Student: The target is a Fido domain-containing protein from Actinomycetes, possibly just one domain of it: MLTDFFVRDLHRRLYGDIWAWAGKYRQRELNIGIAPEKIAAELRTSLETMLYRFEHTSDWSPRQFGVAVHAETVRIHPFTDGNGRTTRLLANLIFLAAQDGDQLQEYDWDMDKPSYISLLRAYDRDRDPTGLAAFIGIKSFGI

The starting antibody Fv is: VH: QVQLVQSGAEVKKPGASVKVSCKAFGYDFINYRMHWVRQAPGQGLEWVGWIKVPLDLTNYAQKFQGRVTMTRDTSISTAYMELSRLRSDDTAVYYCARAINYYHAMNIWGQGTMVTVSS VL: DIQMTQSPSSVSASVGDRVTIACRASESIRDFVNWYQQRPGKAPQLLIYAASTLQSGVPSRFSGSGSGTDFTLTINSLQPEDFATYYCQQARIRPLTFGGGTKLEIK

Here is the predicted structure of the unmutated complex.
Amino acid sequence: MLTDFFVRDLHRRLYGDIWAWAGKYRQRELNIGIAPEKIAAELRTSLETMLYRFEHTSDWSPRQFGVAVHAETVRIHPFTDGNGRTTRLLANLIFLAAQDGDQLQEYDWDMDKPSYISLLRAYDRDRDPTGLAAFIGIKSFGI
Amino acid sequence: QVQLVQSGAEVKKPGASVKVSCKAFGYDFINYRMHWVRQAPGQGLEWVGWIKVPLDLTNYAQKFQGRVTMTRDTSISTAYMELSRLRSDDTAVYYCARAINYYHAMNIWGQGTMVTVSS
Amino acid sequence: DIQMTQSPSSVSASVGDRVTIACRASESIRDFVNWYQQRPGKAPQLLIYAASTLQSGVPSRFSGSGSGTDFTLTINSLQPEDFATYYCQQARIRPLTFGGGTKLEIK
């Protein structure tokens, strides 16, 4: 279920009524993100690797898994615009799906932006979601 | 009251298939992962796999890959485990168990279903 | 696969005794260990998860400790109802694996 197609479909659902290019990877180099020609392969490989790791080990809690997927897609920066909202929605969906029990939680994205950016840069360097996952708040689902 | 109730004992010949059911009561079935664990007579416990009910995603121990299928019917809060190409060493009690967290702590178990494979 | 080596395989003890059961993992599993009790003819029951967290409703005479590769389950004042087989189980890496069990016999 966690595929590059799903990420594009999410962007299309969020922005299809606004942008004709919604759901299509950028083809232009930007000041952020990876080279456009590498997006499709890298996103596919990263999502497959992260899902395998989450399903085959206990290296990440559900909270950490959703943040890892968020941070990785932010690093790749697959679209010309709309990456922030798309990657936050993706993270919430992953976190909800990964949890067990009747006390579901979701991320609280109301946070200090400079600290968030600093922690994203730390993730880009070592690919460790631990610090970012501890920083991004959580709240009861549906509040 | 939270409980898991399994289908009755089965006697099968080698090469056949068996499908064991596990009906959940007293909790939100879709919110929890269901594990399957077996125990051969006089032996210890062996993990077969799980199904992640809300996502309909499965994970099987390598030795059962290709022979086991885990499914669920959320409308009747029931999980299923089907094991094909049965051998005599598949003779065991098969348990379903609900896990409560990412430690895979199995806190509610079914009563077990004896599957006997004999020629 | 992570092998869980459980010892002893059986133990006889008297009511009131303190009993300790050991479990060793073939590689580090941090605190991803659970303990189960299985009475004859019954399904297993969860006693402890995350190495030391007591499951709701489990008597306080049961305790768990350890981290990394070496773990113990302790019963401090053995009661007649504690006659059972005990299993450790690692939850760090799939497949999930159990120890071979420890049969506790009460004299």

Every structure and outcome here is a prediction, and none comes from measurement.

With each chain numbered sequentially, what happens with heavy Asn101 to Tyr plus light Arg92 to His?

Tutor: The mutant is predicted to bind far more weakly than the starting design, which remains the incumbent. Light Arg92 makes a salt bridge with target Asp59 and a backbone-to-backbone hydrogen bond with target Ser58, while heavy Asn101 only grazes target Asp100. The mutant has no reliable placement on the target. Mostly neutral histidine probably forfeits the salt bridge, but the bulkier tyrosine could also be responsible.

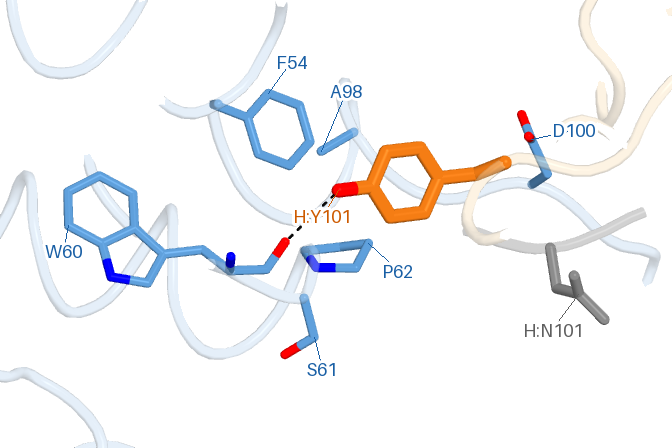
Heavy Asn101 to Tyr, with the old side chain gray, the new one orange, and target residues including Trp60 and Asp100 blue. Here and below, any dashes link polar atoms that lie close in one sampled model; the text goes by what most predictions agree on, which may be fewer bonds.

Student: What about light Ala91 to Gly?

Tutor: It is expected to be a weaker binder, so the incumbent stays. Light Ala91 hydrogen bonds to target Ser58 through its backbone. Glycine could do the same, but the mutant's position is uncertain, and the contacts don't explain the loss.

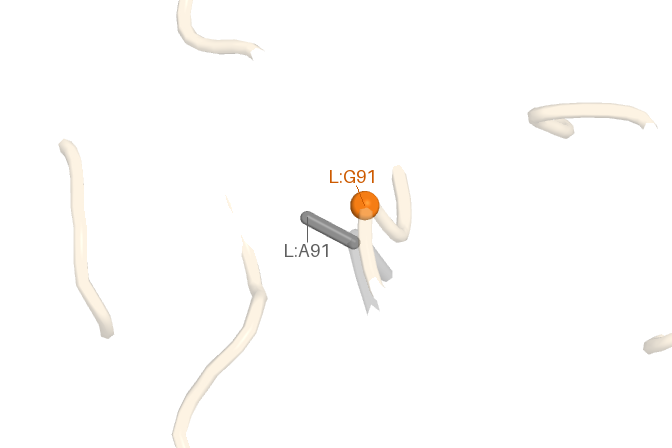
Light Ala91 to Gly, with no target residue near enough to draw.

Student: And light Arg92 to His together with light Arg94 to Tyr?

Tutor: Predicted binding is much weaker, and neither edit is kept. Light Arg94 lies against target His56, pairs backbones with it, and hydrogen bonds to the backbone of target Glu55. No convincing complex emerges once both arginines go. Removing positive charges beside an acidic loop may hurt, as may fitting rings there, but the two edits' effects can't be separated.

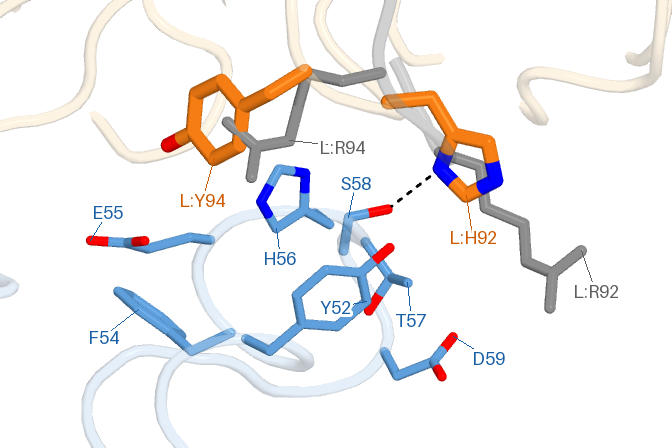
Light Arg92 to His and light Arg94 to Tyr, near target Glu55, His56, Ser58 and Asp59.

Student: How does heavy Arg33 to Tyr with light Arg94 to Trp fare?

Tutor: This pair is expected to give a far weaker binder and is dropped. Heavy Arg33 forms a salt bridge with target Asp100, which tyrosine cannot reproduce, and tryptophan may be too large beside target His56. Both are inferences, since the mutant's contacts can't be modelled reliably.

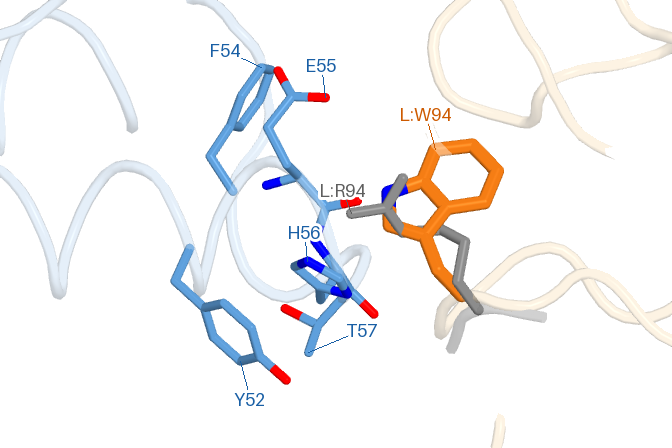
Light Arg94 to Trp, overlaid on the incumbent's pose, near target Glu55, His56 and Thr57.

Student: What does heavy Pro54 to Ile do?

Tutor: The mutant is predicted to bind more tightly and becomes the incumbent. The proline, in CDR-H2, has no lasting contact with the target, whereas isoleucine brushes target Ala97. A hydrophobic side chain suits that small nonpolar helix residue. The contact is light, though, so freeing the loop from proline's constraint may also contribute.

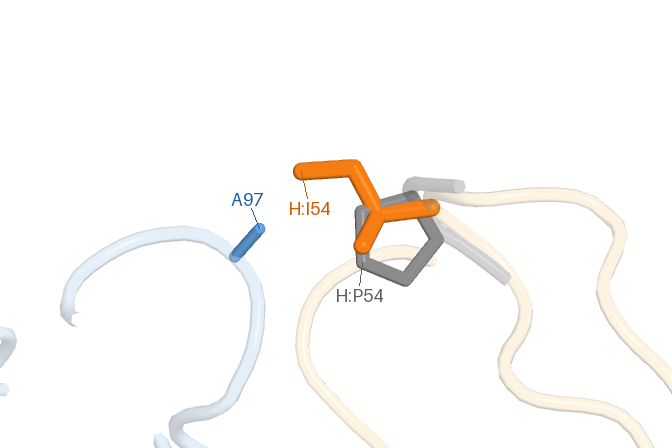
Heavy Pro54 to Ile, beside target Ala97.

Student: And heavy Asn31 to Arg?

Tutor: Binding is expected to be about the same, so asparagine stays. Both residues make a backbone-to-backbone hydrogen bond from CDR-H1 to target Gly101, a bond that needs no particular side chain. Arginine also rests against target Gly101 and Leu104, without evident benefit.

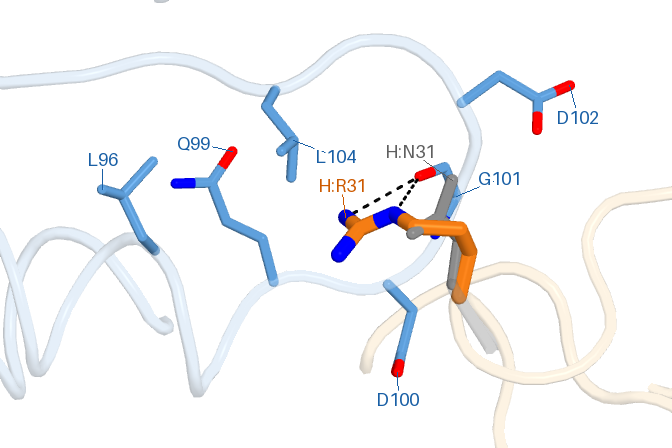
Heavy Asn31 to Arg, near target Gly101, Asp102 and Leu104.

Student: What comes of heavy Tyr102 to Met?

Tutor: It is predicted to bind far more weakly and is set aside. This CDR-H3 tyrosine sits against target Ser61 and Pro62, and with methionine the antibody finds no dependable position. Aromatic rings stack well on proline, so a flexible hydrophobic chain may be a poor substitute.

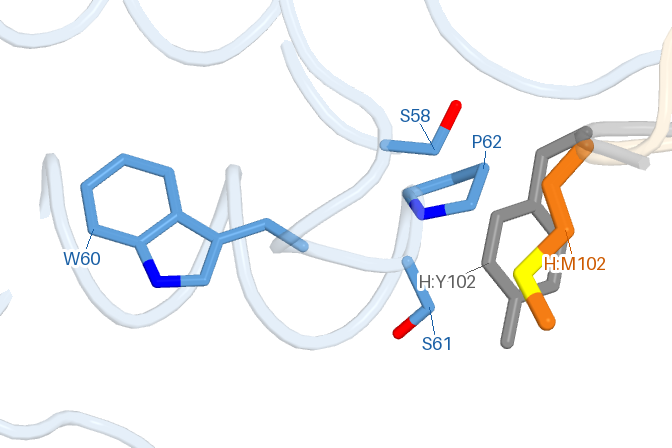
Heavy Tyr102 to Met, with target Ser58, Trp60, Ser61 and Pro62.

Student: How about heavy Leu57 to Asn?

Tutor: Predicted binding is essentially unchanged, and the incumbent stands. In CDR-H2, leucine's faint contact with target Glu55 becomes a hydrogen bond. Elsewhere, heavy Asn31 gains packing against target Gly101 and a hydrogen bond to target Asp102. New polar bonds may only repay the cost of shedding water.

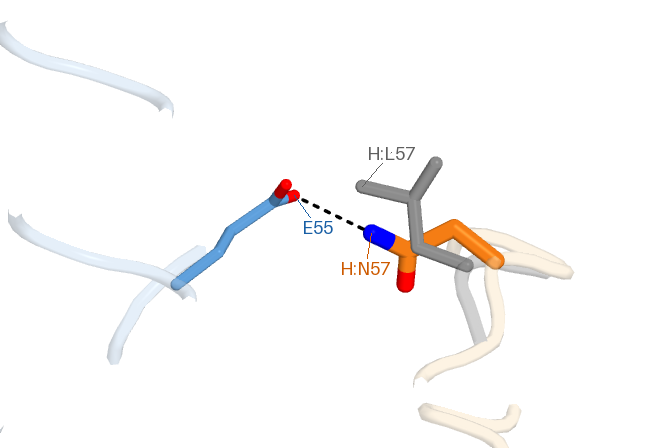
Heavy Leu57 to Asn, beside target Glu55.

Student: And heavy Tyr102 to Gly?

Tutor: This is expected to be a much weaker binder, so tyrosine stays. Glycine leaves no side chain to cover target Ser61 and Pro62, and the modelled complex is unreliable. Taken with methionine, this suggests that the position needs something tyrosine supplies, probably its broad, flat ring.

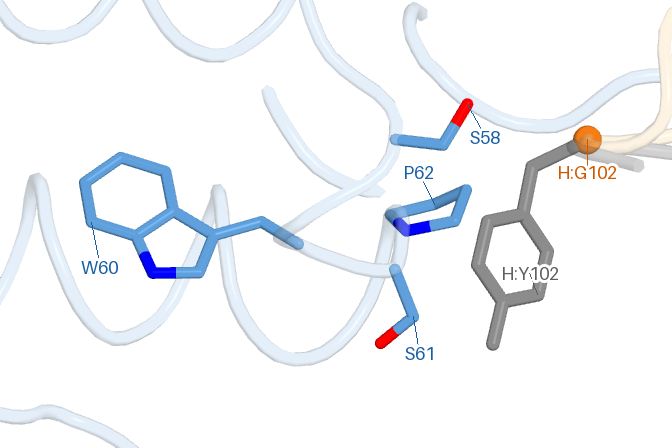
Heavy Tyr102 to Gly, with target Ser58, Trp60, Ser61 and Pro62.

Student: What happens with light Ile93 to Trp?

Tutor: The mutant is predicted to bind about as tightly as the incumbent and isn't adopted. The CDR-L3 isoleucine skims target His56 and Thr57, while tryptophan settles against that threonine. A small polar residue probably offers little hydrophobic surface for so large a ring to bury.

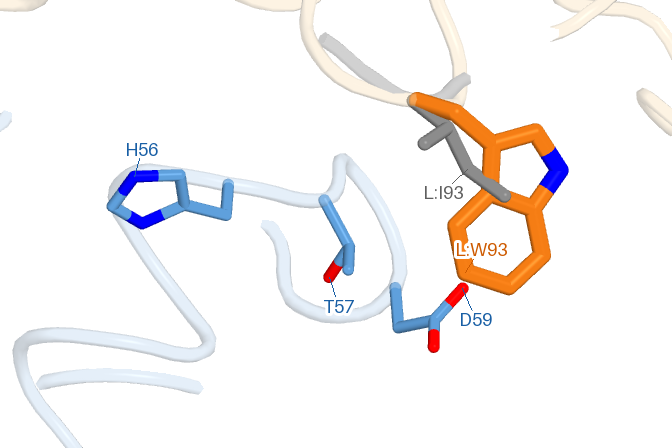
Light Ile93 to Trp, near target His56, Thr57 and Asp59.

Student: What about light Arg94 to Met?

Tutor: It is expected to be a far stronger binder and takes over as incumbent. Methionine keeps the backbone bond and packing with target His56, while giving up arginine's hydrogen bonds to target Ser58 and the backbone of target Glu55. Meanwhile, heavy Trp50 gains packing against target Glu55, heavy Leu57 meets target Phe54, and heavy Asn59 hydrogen bonds to target His56. A slim, neutral side chain may let the heavy chain sit closer. Positive charge is evidently dispensable here, and the earlier aromatic replacements can't be judged apart from their companion edits.

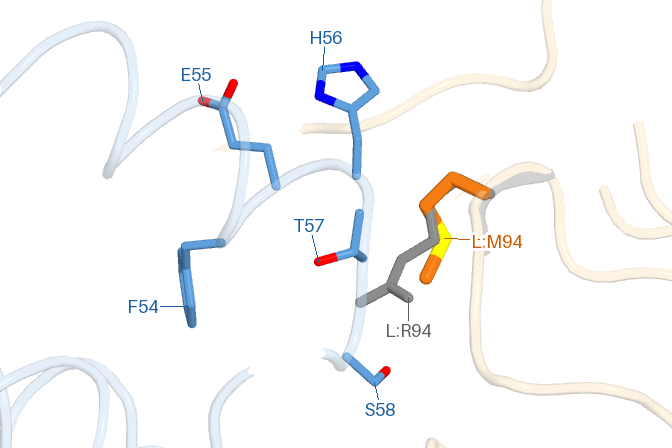
Light Arg94 to Met, near target Phe54, Glu55, His56 and Ser58.

Student: And heavy Asn107 to Asp?

Tutor: No real change in binding is predicted, and the edit is left out. Neither residue at this CDR-H3 position holds a contact with the target, which probably explains why the added charge matters little.

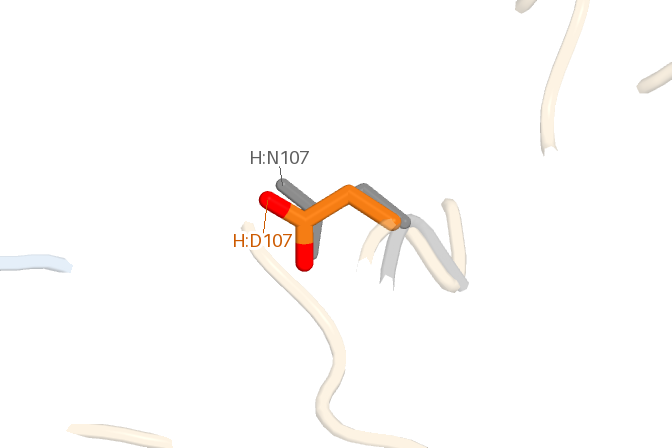
Heavy Asn107 to Asp, with no target residue within drawing range.

Student: How does heavy Ile100 to Leu with light Ala91 to Gly fare?

Tutor: This mutant is predicted to bind more tightly, and both edits enter the incumbent. Locally little changes: heavy Leu100 grazes target Asp100 as isoleucine does, and light Gly91 keeps the backbone bond to target Ser58. Elsewhere, heavy Asn31 gains packing with target Leu104, and heavy Tyr32 with target Asp100. The salt bridge from heavy Arg33 to target Asp100 disappears, as do the hydrogen bonds from heavy Asn59 to target His56 and from light Arg30 to the backbone of target Ser58.

The interface seems to resettle. Glycine alone is predicted to weaken the starting design, so its effect may depend on context, or leucine may outweigh it. Neither edit can take sole credit.

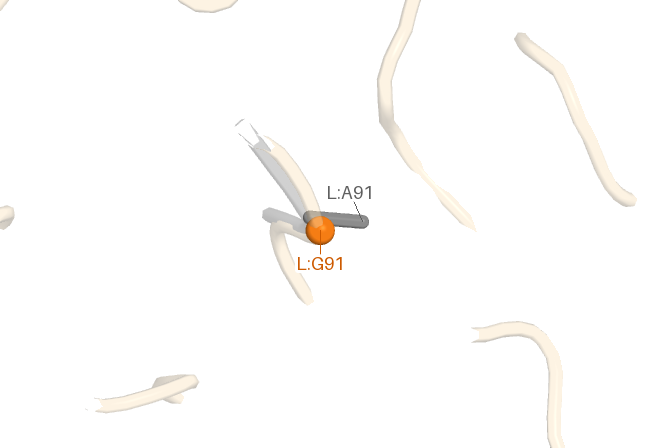
Light Ala91 to Gly in the paired mutant, with no target residue close enough to show.

Student: What about heavy Leu100 to Asp plus light Ile93 to Pro?

Tutor: A far weaker binder is expected, so the incumbent holds. Heavy Leu100 only brushes target Asp100, as light Ile93 does target His56 and Thr57, yet the mutant can't be placed with any certainty. The new aspartate may repel target Asp100, or proline may distort CDR-L3 between two residues whose backbones bond to the target.

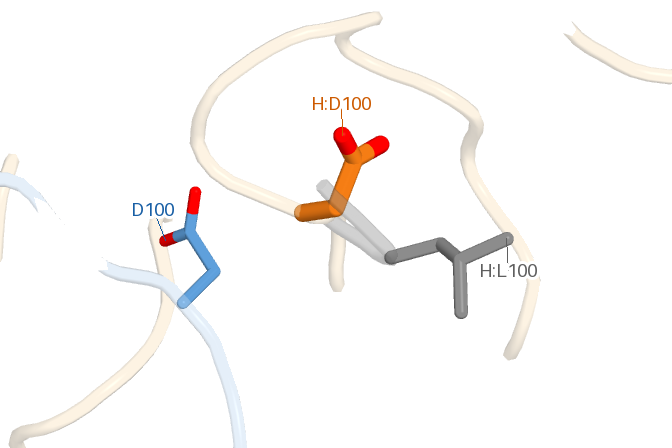
Heavy Leu100 to Asp, overlaid on the incumbent's pose, beside target Asp100.

Student: And light Gly91 to Asp?

Tutor: It is predicted to bind much more weakly, and glycine is retained. The backbone bond to target Ser58 survives, but heavy Tyr102 loses its own backbone bond to that serine. Packing also vanishes between heavy Tyr32 and target Asp100, and between heavy Leu57 and target Phe54. A larger, charged residue here may unsettle the neighbouring heavy chain loops.

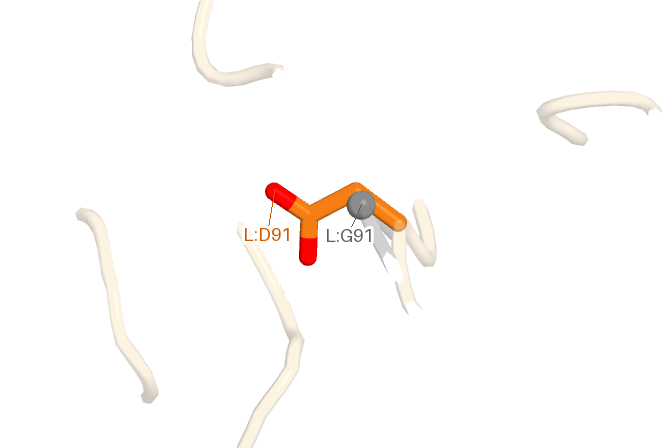
Light Gly91 to Asp, with no target residue near enough to appear.

Student: What does heavy Lys52 to Met do?

Tutor: The mutant is expected to be a far weaker binder and is discarded. This CDR-H2 lysine forms a salt bridge with target Asp100, hydrogen bonds to the backbones of target Ala97 and Gln99, and leans on target Ala98. Methionine yields no trustworthy complex. It has similar reach but lacks the charged amino group, which probably anchors this region.

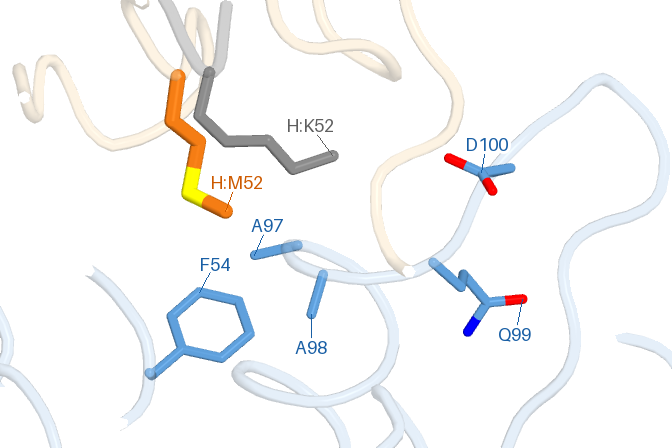
Heavy Lys52 to Met, near target Ala97, Ala98, Gln99 and Asp100.

Student: Which design is best overall?

Tutor: The incumbent carrying heavy Pro54 to Ile, heavy Ile100 to Leu, light Ala91 to Gly and light Arg94 to Met. It is predicted to bind far more tightly than the starting design, with a confidently modelled interface. Its sequence is: VH: QVQLVQSGAEVKKPGASVKVSCKAFGYDFINYRMHWVRQAPGQGLEWVGWIKVILDLTNYAQKFQGRVTMTRDTSISTAYMELSRLRSDDTAVYYCARALNYYHAMNIWGQGTMVTVSS VL: DIQMTQSPSSVSASVGDRVTIACRASESIRDFVNWYQQRPGKAPQLLIYAASTLQSGVPSRFSGSGSGTDFTLTINSLQPEDFATYYCQQGRIMPLTFGGGTKLEIK

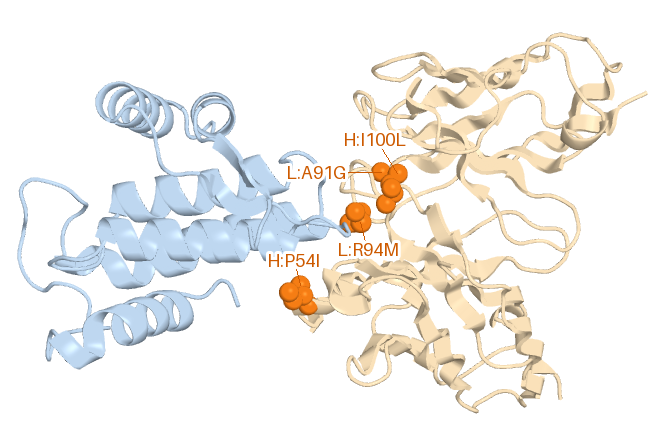
The whole final complex, with the target pale blue, the binder pale orange, and side chains that differ from the start as orange spheres.

Student: So what does this target want from a binder?

Tutor: The predictions favor holding two target loops. Around target Asp100, they favor a positive hydrogen bond donor, heavy Lys52, with hydrophobic heavy Ile54 and Leu55 against nearby target Ala97. At the other loop, they favor aromatic heavy Tyr102 over target Trp60, Ser61 and Pro62. The backbones of light Gly91 and Arg92 hold target Ser58, and that arginine pairs with target Asp59. Slim, neutral light Met94 suits the adjoining target His56.

They disfavor removing the charge of heavy Lys52 or the ring of heavy Tyr102, and putting aspartate at light 91. Aspartate at heavy 100, histidine at light 92, proline at light 93 and aromatics at heavy 33 or light 94 are suspect, though only from paired edits. Extra contacts at heavy 31, heavy 57 or light 93 bring no predicted gain by themselves.